# Designing a nanobody against a Limnobacter DUF5675 protein

The target is a DUF5675 family protein from Limnobacter, possibly a single domain of it.

Target sequence: MTEGYIIYVNRRWQTSESTISDFYIEGTDLKGYVLEEKGPSSAQARMQLRIPVGEYNLVWHRGGRFGKQVPKLFNAQVSPGRLILIHPGNDAKDTEGCLIVGQSRKVNRVEGSKLKFDQLMKLLEPTDLSKSKLIISEDFQ

Starting nanobody, numbered sequentially like the target: DVQLVESGGGLVQPGGSLRLSCAASESISNFELMAWYRQGPGEQRELVAVILNSGNTVYADSVKGRFTISRDNAKNMVYLLMSNLRPEDTAVYYCNRDGNSPWGQGTQVTVSS

Computed backbone of the complex, before any changes:
């Protein structure tokens, strides 16, 4: 029996500049935080806004920029061509709506991003990523 | 780059059916996903359907329940079965690996009486 993981991303904090979520993965001890663009949510490219709540499919993206593959999100509303990636740190400026993982959070930022990202990749790389899902929900405050 | 050639378009009356085909120049079995997009007159290209390597599918809301995407890895083919066609489905349909590959010529679907 082959199965993937479900990554739960629950938006908790927002400001005029950003959105921060906690995340966890069912059946594992892996948890942390996600930094995204500010609201309101939009499926449109180049709006500098976070993507809509809902269920997302995951596939590997190999762009060369990261030296290795990273997960890419898509669903019926958000095209695979939107290049919504999960990645560490400073390269998010080249794409809108990316999910930046981190060990801890502060206002408008996350910390320990590379460590958390490496932990996530260690979990996902042995799997068929196309069988995994990422679910974004909102519970602000 | 893989070359993708779309075919099977045509003129059809509302309520009709068409099956589009996408022939790939090399093996598609290693692709993470294959997709159909469409572009209507004066519109931006939009996602229609995706099929993942796992076999899972994703559909735009406007076509859900009417269109079926499938793939045949042995033949390097991707298909879009379109049923109960509406005038709003009129567009050039494109097959693409991930929305970022070079686009082919597409195949025109026209739904009109």
């Amino acid at each position: 029996m082959t199965e993937g993981y479900i990554i739960y991303v629950n938006r908790r904090w927002q400001t005029s500049e950003s959105t921060i979520s906690d995340f966890y993965i069912e059946g594992t001890d892996l948890k942390g935080y996600v930094l995204e663009e500010k609201g309101p949510s939009s499926a449109q490219a180049r709006m500098q806004l976070r993507i809509p709540v809902g269920e997302y499919n995951l596939v590997w993206h190999r762009g060369g920029r990261f030296g290795k593959q990273v997960p890419k999100l898509f669903n019926a509303q958000v095209s695979p061509g939107r290049l919504i990636l999960i990645h560490p740190g400073n390269d998010a400026k080249d794409t809108e709506g990316c999910l930046i993982v981190g060990q801890s959070r502060k206002v408008n930022r996350v910390e320990g991003s590379k460590l958390k990202f490496d932990q996530l990749m260690k979990l996902l790389e042995p799997t068929d990523l196309s069988k995994s899902k990422l679910i974004i929900s909102e519970d602000f405050q | 780059d893989v070359q993708l050639v779309e075919s099977g378009g045509g003129l059809v009356q509302p309520g009709g059916s068409l099956r589009l085909s996408c022939a790939a120049s090399e093996s598609i079995s290693n692709f993470e996903l294959m997709a159909w997009y469409r572009q209507g007159p004066g519109e931006q290209r939009e996602l229609v359907a995706v099929i993942l390597n796992s076999g899972n599918t994703v559909y735009a809301d406007s076509v859900k329940g009417r269109f079926t995407i499938s793939r045949d890895n042995a033949k390097n083919m991707v298909y879009l079965l379109m049923s109960n066609l509406r005038p709003e489905d009129t567009a050039v349909y494109y097959c693409n690996r991930d929305g970022n590959s070079p686009w082919g010529q597409g195949t025109q679907v026209t739904v009109s009486s």

Every structure and change in binding described here is a computer prediction, not a measurement.

## CDR1 and CDR3 near the target's R62 and G81

Q: The binder's E32 packs against the target's V59 and forms a salt bridge with its R62, while the binder's G99 grazes target G81. What happens with E32→L and G99→I together?

A: The pair is expected to hurt badly, so the starting design remains the incumbent, the best so far. No reliable bound structure emerges. Losing the charge or crowding the glycine's position could each be responsible.

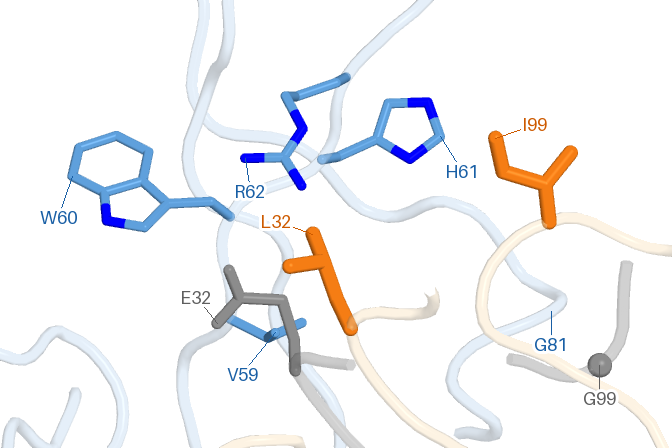
E32→L and G99→I near target V59, R62 and G81, with old side chains gray, new ones orange and target residues blue. Dashes in these pictures mark polar contacts in a single prediction; some don't hold up in repeat predictions, and the text doesn't count them.

Q: The binder's D98 makes a backbone-to-backbone hydrogen bond with target G81. How does D98→M fare?

A: It scores far below the incumbent, and its placement on the target is uncertain. Methionine could make the same backbone bond, so that contact does not explain the result.

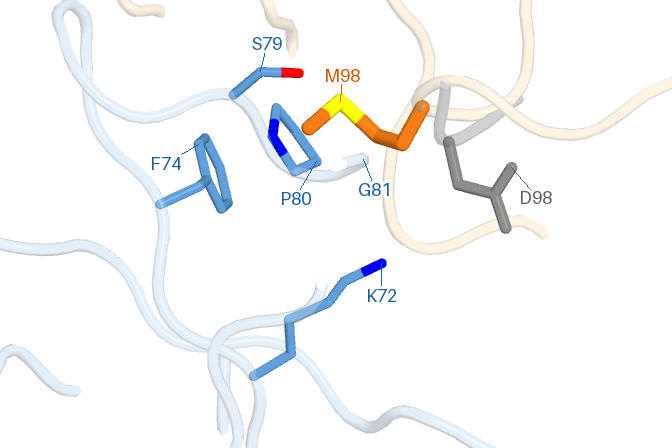
D98→M, laid onto the earlier design's pose, near target K72, P80 and G81.

Q: What about E32→L alone, at the binder position that meets target V59 and R62?

A: The calculation strongly disfavors it, again without a trustworthy pose. This substitution is damaging even with G99 intact, probably because leucine cannot pair with the positive charge of R62.

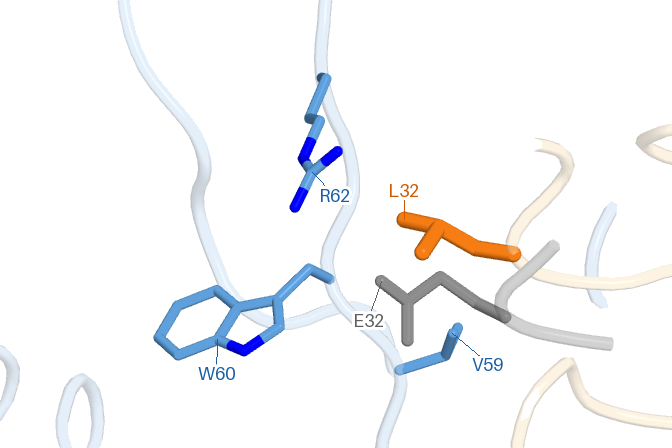
E32→L beside target V59, W60 and R62.

## CDR2 and CDR1 around the target's F74

Q: The binder's Y59 only brushes target A76. What does Y59→R do?

A: It is predicted to be tolerated, with no gain, and is not kept. Arginine stays just as marginal to A76, suggesting that this position contributes little.

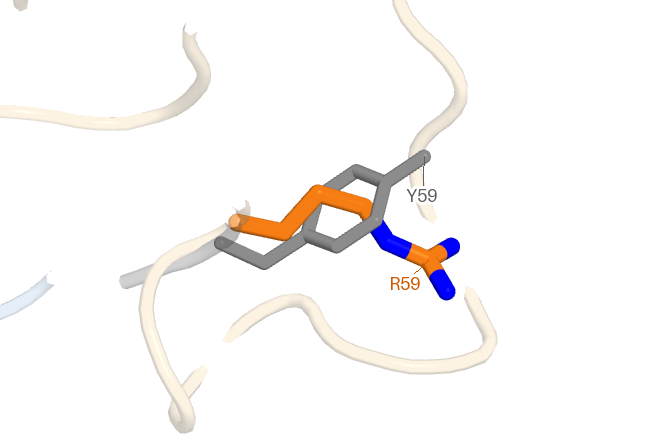
Y59→R, with no target residue close enough to be drawn.

Q: The binder's L33 rests on the target's V59, F74 and P80. How does L33→Y compare?

A: It is predicted to be very damaging. The complex cannot be modelled with confidence, and a rigid ring may be too bulky for this hydrophobic patch.

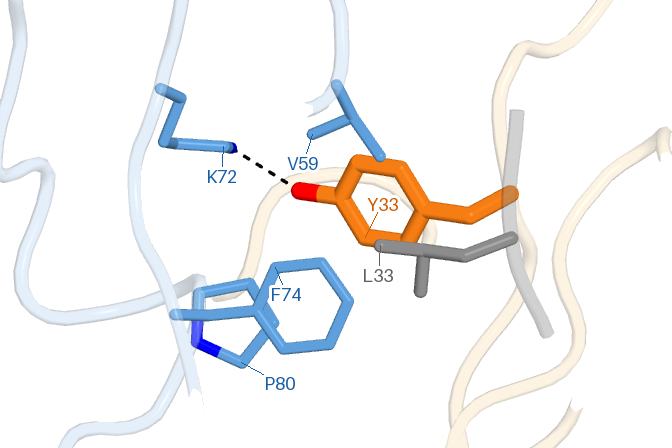
L33→Y among target V59, K72, F74 and P80.

Q: The binder's V50 lies against target F74, and its V58 against F74 and A76. What follows from V50→L with V58→Y?

A: Together they score far below the incumbent and yield no dependable pose. Both add bulk near F74, so crowding is plausible, though neither can be singled out.

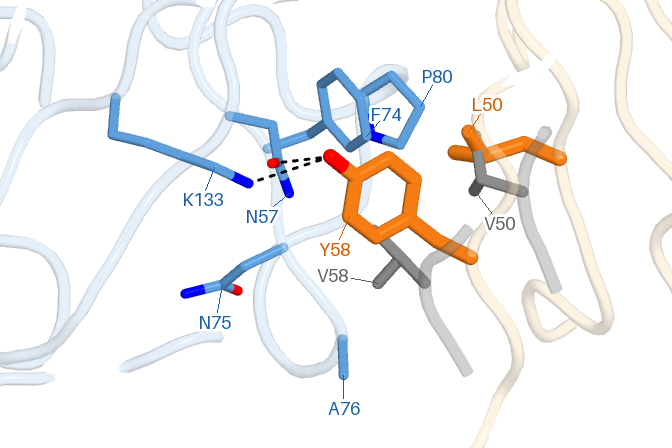
V50→L and V58→Y near target N57, F74, A76 and P80.

Q: The binder's S54 sits just within reach of target D128 and S130. What is the effect of S54→E?

A: It is expected to hurt, even though the glutamate hydrogen-bonds to S130. Placing a negative charge near D128 may cost more than the bond returns.

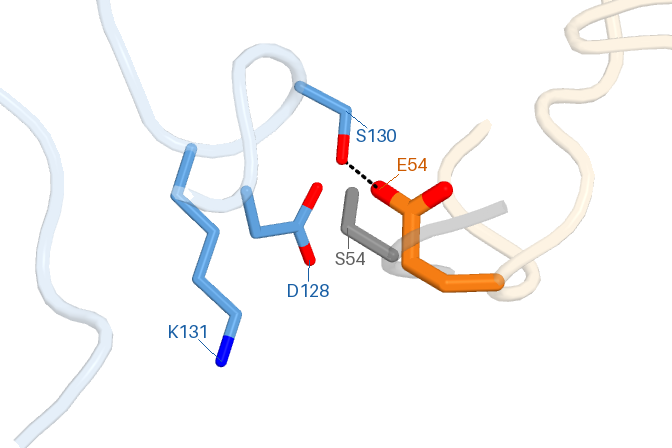
S54→E beside target D128, S130 and K131.

Q: How does L33→Q fare, where the binder's leucine covers target V59, F74 and P80?

A: It is heavily disfavored, with no clear binding arrangement. Glutamine is close to leucine in size, so the likely trouble is a polar amide on a nonpolar surface.

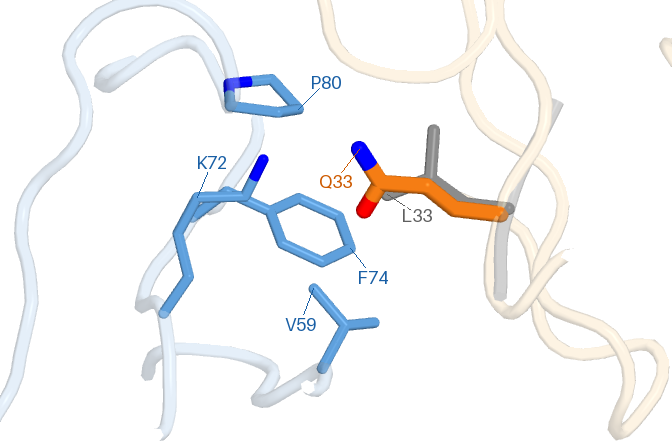
L33→Q among target V59, K72, F74 and P80.

Q: The binder's V58 contacts target F74 and A76, and its G99 lightly meets target G81. What do V58→Y and G99→N do together?

A: They score below the incumbent, and the pose is unreliable. Both rounds containing V58→Y lose ground, which casts suspicion on the tyrosine, but each includes another substitution.

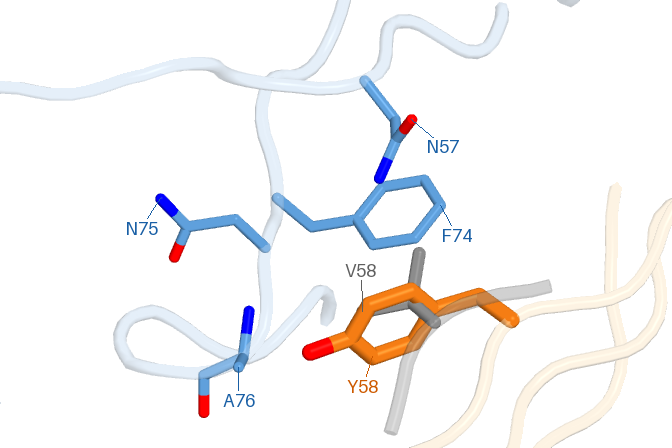
V58→Y near target N57, F74, N75 and A76.

## CDR1 beside the target's V59

Q: What happens when E32→D shortens the binder side chain that reaches target V59 and R62?

A: The design scores level with the incumbent, which stays. Aspartate keeps the packing and the salt bridge, and binder N56 gains a hydrogen bond to the backbone of target S130. Set against E32→L, this suggests that charge matters more than length.

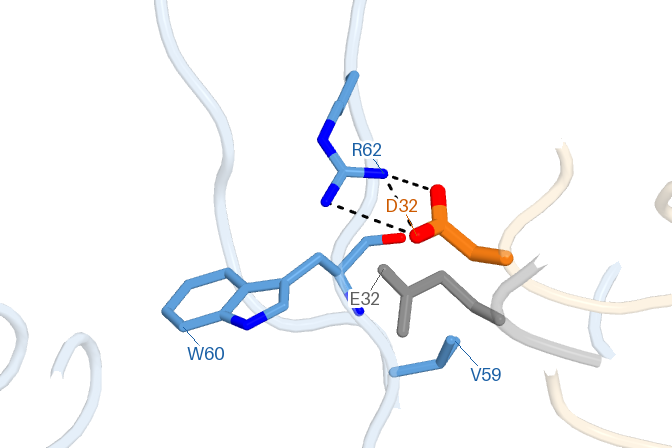
E32→D beside target V59, W60 and R62.

Q: The binder's L33 packs against target V59, F74 and P80, while its Y59 skims target A76. What of L33→M with Y59→Q?

A: The pair is predicted to be neutral and is not carried forward. M33 packs only against P80, and Q59 remains peripheral. Being flexible and nonpolar may let methionine fit despite its reduced contact.

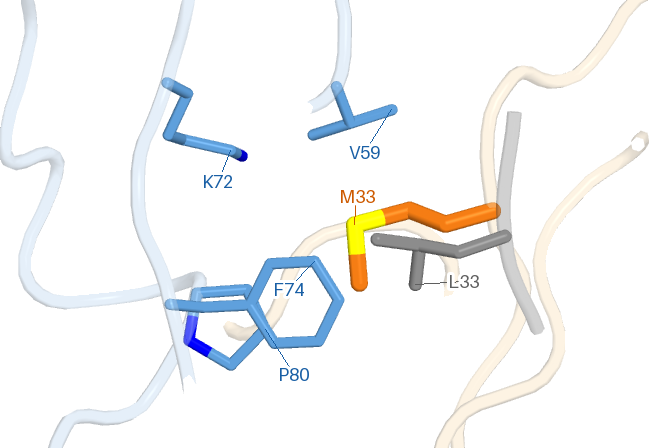
L33→M among target V59, K72, F74 and P80.

## CDR3 beside the target's L83

Q: The binder's N100 makes only glancing contact with target P80, G81 and L83. How does N100→L fare?

A: It is expected to help, and this design becomes the incumbent. Leucine packs against G81 and L83, probably burying nonpolar surface that the polar asparagine left poorly covered.

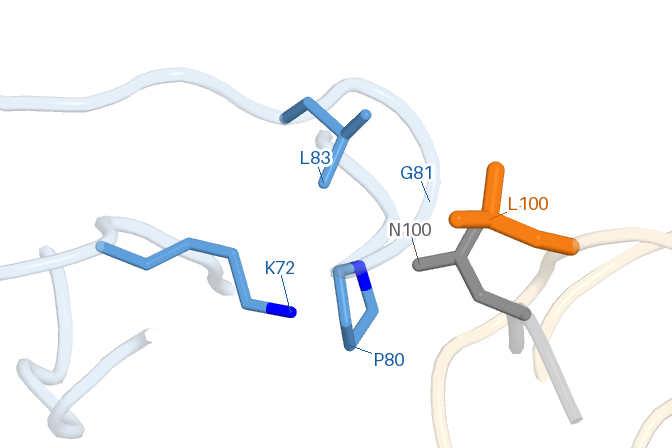
N100→L near target K72, P80, G81 and L83.

Q: With the binder's L100 now against target G81 and L83, what does L100→I do?

A: The calculation disfavors it, so leucine stays. Isoleucine keeps L83 but loses G81. Elsewhere, binder D98 gains a salt bridge with target K72, and binder V58 loses target A76. Branching nearer the backbone seems to fit less well, despite the same volume.

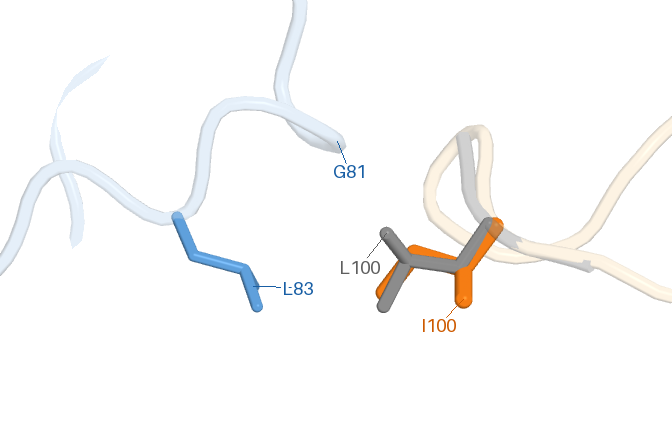
L100→I beside target G81 and L83.

## CDR2 and CDR1 along the target's N57, V59 and F74

Q: In the incumbent, the binder's L52 packs against target V59, F74 and S130, and its S54 now hydrogen-bonds to S130. What comes of L52→M with S54→N?

A: The pair is predicted to be highly advantageous, and both join L100 in the new incumbent. M52 keeps the leucine's contacts and also reaches target N57, while N54 holds the bond to S130. Methionine's longer reach and an uncharged partner near target D128 may both help, but their contributions cannot be separated.

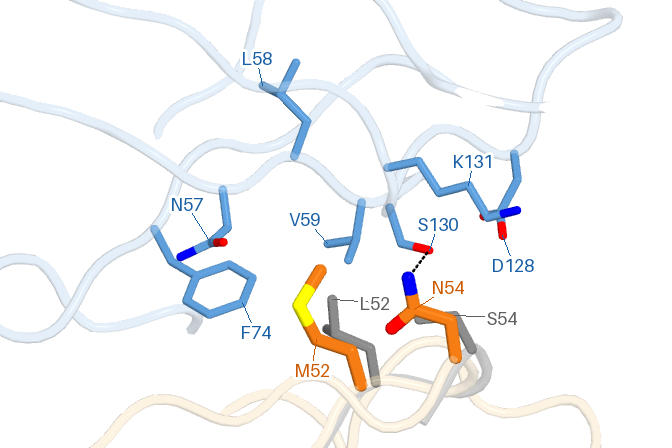
L52→M and S54→N near target N57, V59, F74, D128 and S130.

Q: The binder's L33 still sits on target V59, F74 and P80. How does L33→F compare?

A: It scores far below the incumbent, without a credible pose. Phenylalanine lacks tyrosine's hydroxyl and fares poorly too, which points to the ring itself as the problem.

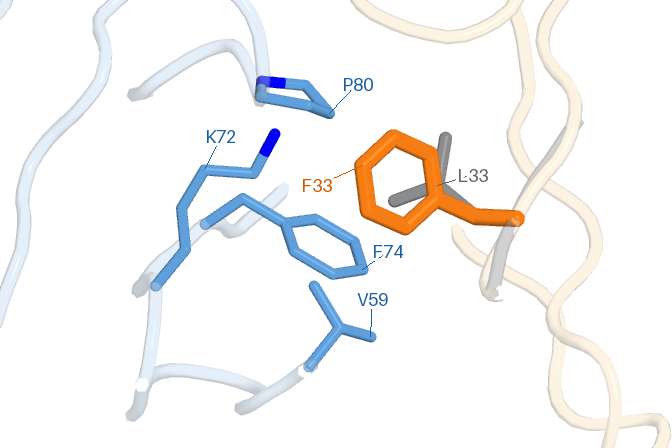
L33→F, laid onto the earlier design's pose, among target V59, K72, F74 and P80.

Q: The binder's V58 packs against target F74 and A76. What is the effect of V58→T?

A: It is expected to hurt. Threonine hydrogen-bonds to target N57 and packs against N75 and A76, but leaves F74. The polar bond apparently does not make up for the hydrophobic contact.

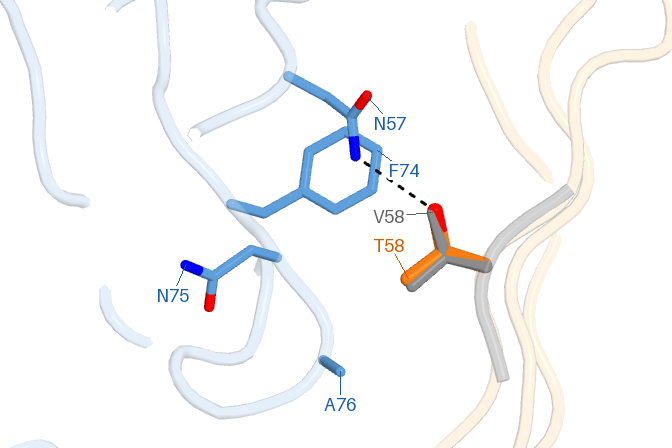
V58→T near target N57, F74, N75 and A76.

Q: And V58→L, at the same binder position against target F74 and A76?

A: It is strongly disfavored. Leucine keeps those contacts and adds target N75, but binder M52 loses target N57. The extra bulk may disturb neighboring packing, although the contacts only partly explain so large a drop.

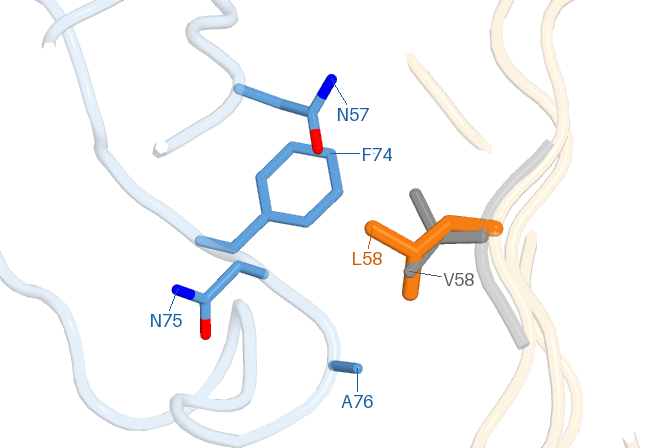
V58→L near target N57, F74, N75 and A76.

Q: What does L33→E do, where the binder's leucine meets target V59, F74 and P80?

A: It is predicted to be severely damaging. Glutamate forms a salt bridge with target K72 but gives up the leucine's packing. Binder V50 gains target P80, while binder Y37 loses its hydrogen bond to target S79 and binder L100 loses target G81. A charge here seems to unsettle the surrounding interface.

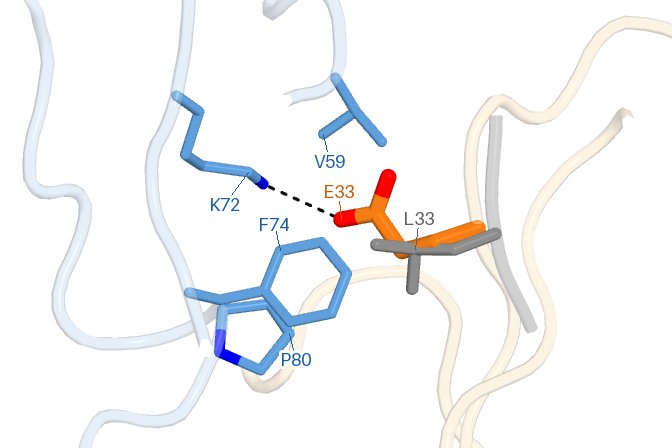
L33→E among target V59, K72, F74 and P80.

## The interface as a whole

The best design carries L52→M, S54→N and N100→L. It scores far above the start, and its predicted interface is moderately confident.

Final sequence: DVQLVESGGGLVQPGGSLRLSCAASESISNFELMAWYRQGPGEQRELVAVIMNNGNTVYADSVKGRFTISRDNAKNMVYLLMSNLRPEDTAVYYCNRDGLSPWGQGTQVTVSS

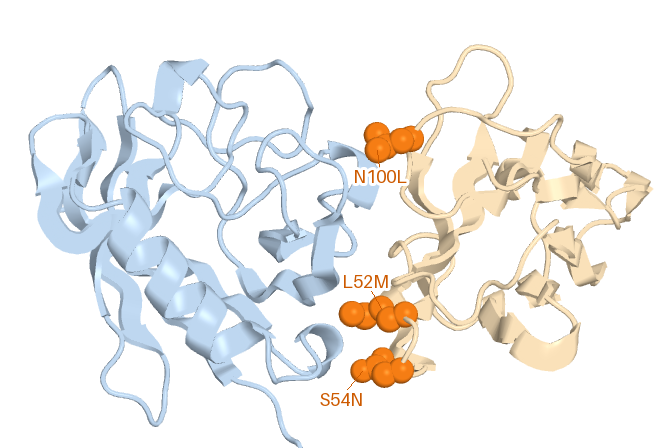
The final complex, with the target pale blue, the binder pale orange and side chains that differ from the start as orange spheres.

The predictions favor a closely fitted, nonpolar cover for the target's V59, F74 and P80. On the binder, that means leucine at 33, with methionine tolerated in the one pairing tried, and valine at 58. V50 and the framework's L47 add packing, and Y37 hydrogen-bonds to target S79, though none of these three is tested alone.

Around this patch, the calculation prefers an acid at binder position 32 for target R62, and leucine at 100 for target G81 and L83. It also favors M52 together with N54 along target N57 and S130. D98, whose backbone bonds to target G81, is best retained, while binder position 59 appears permissive.

The predictions argue against rings or polar groups at 33, larger or polar side chains at 58, leucine at 32, isoleucine at 100 and an acid at 54. On this target, a new hydrogen bond or salt bridge is not expected to repay the loss of well-fitted hydrophobic packing.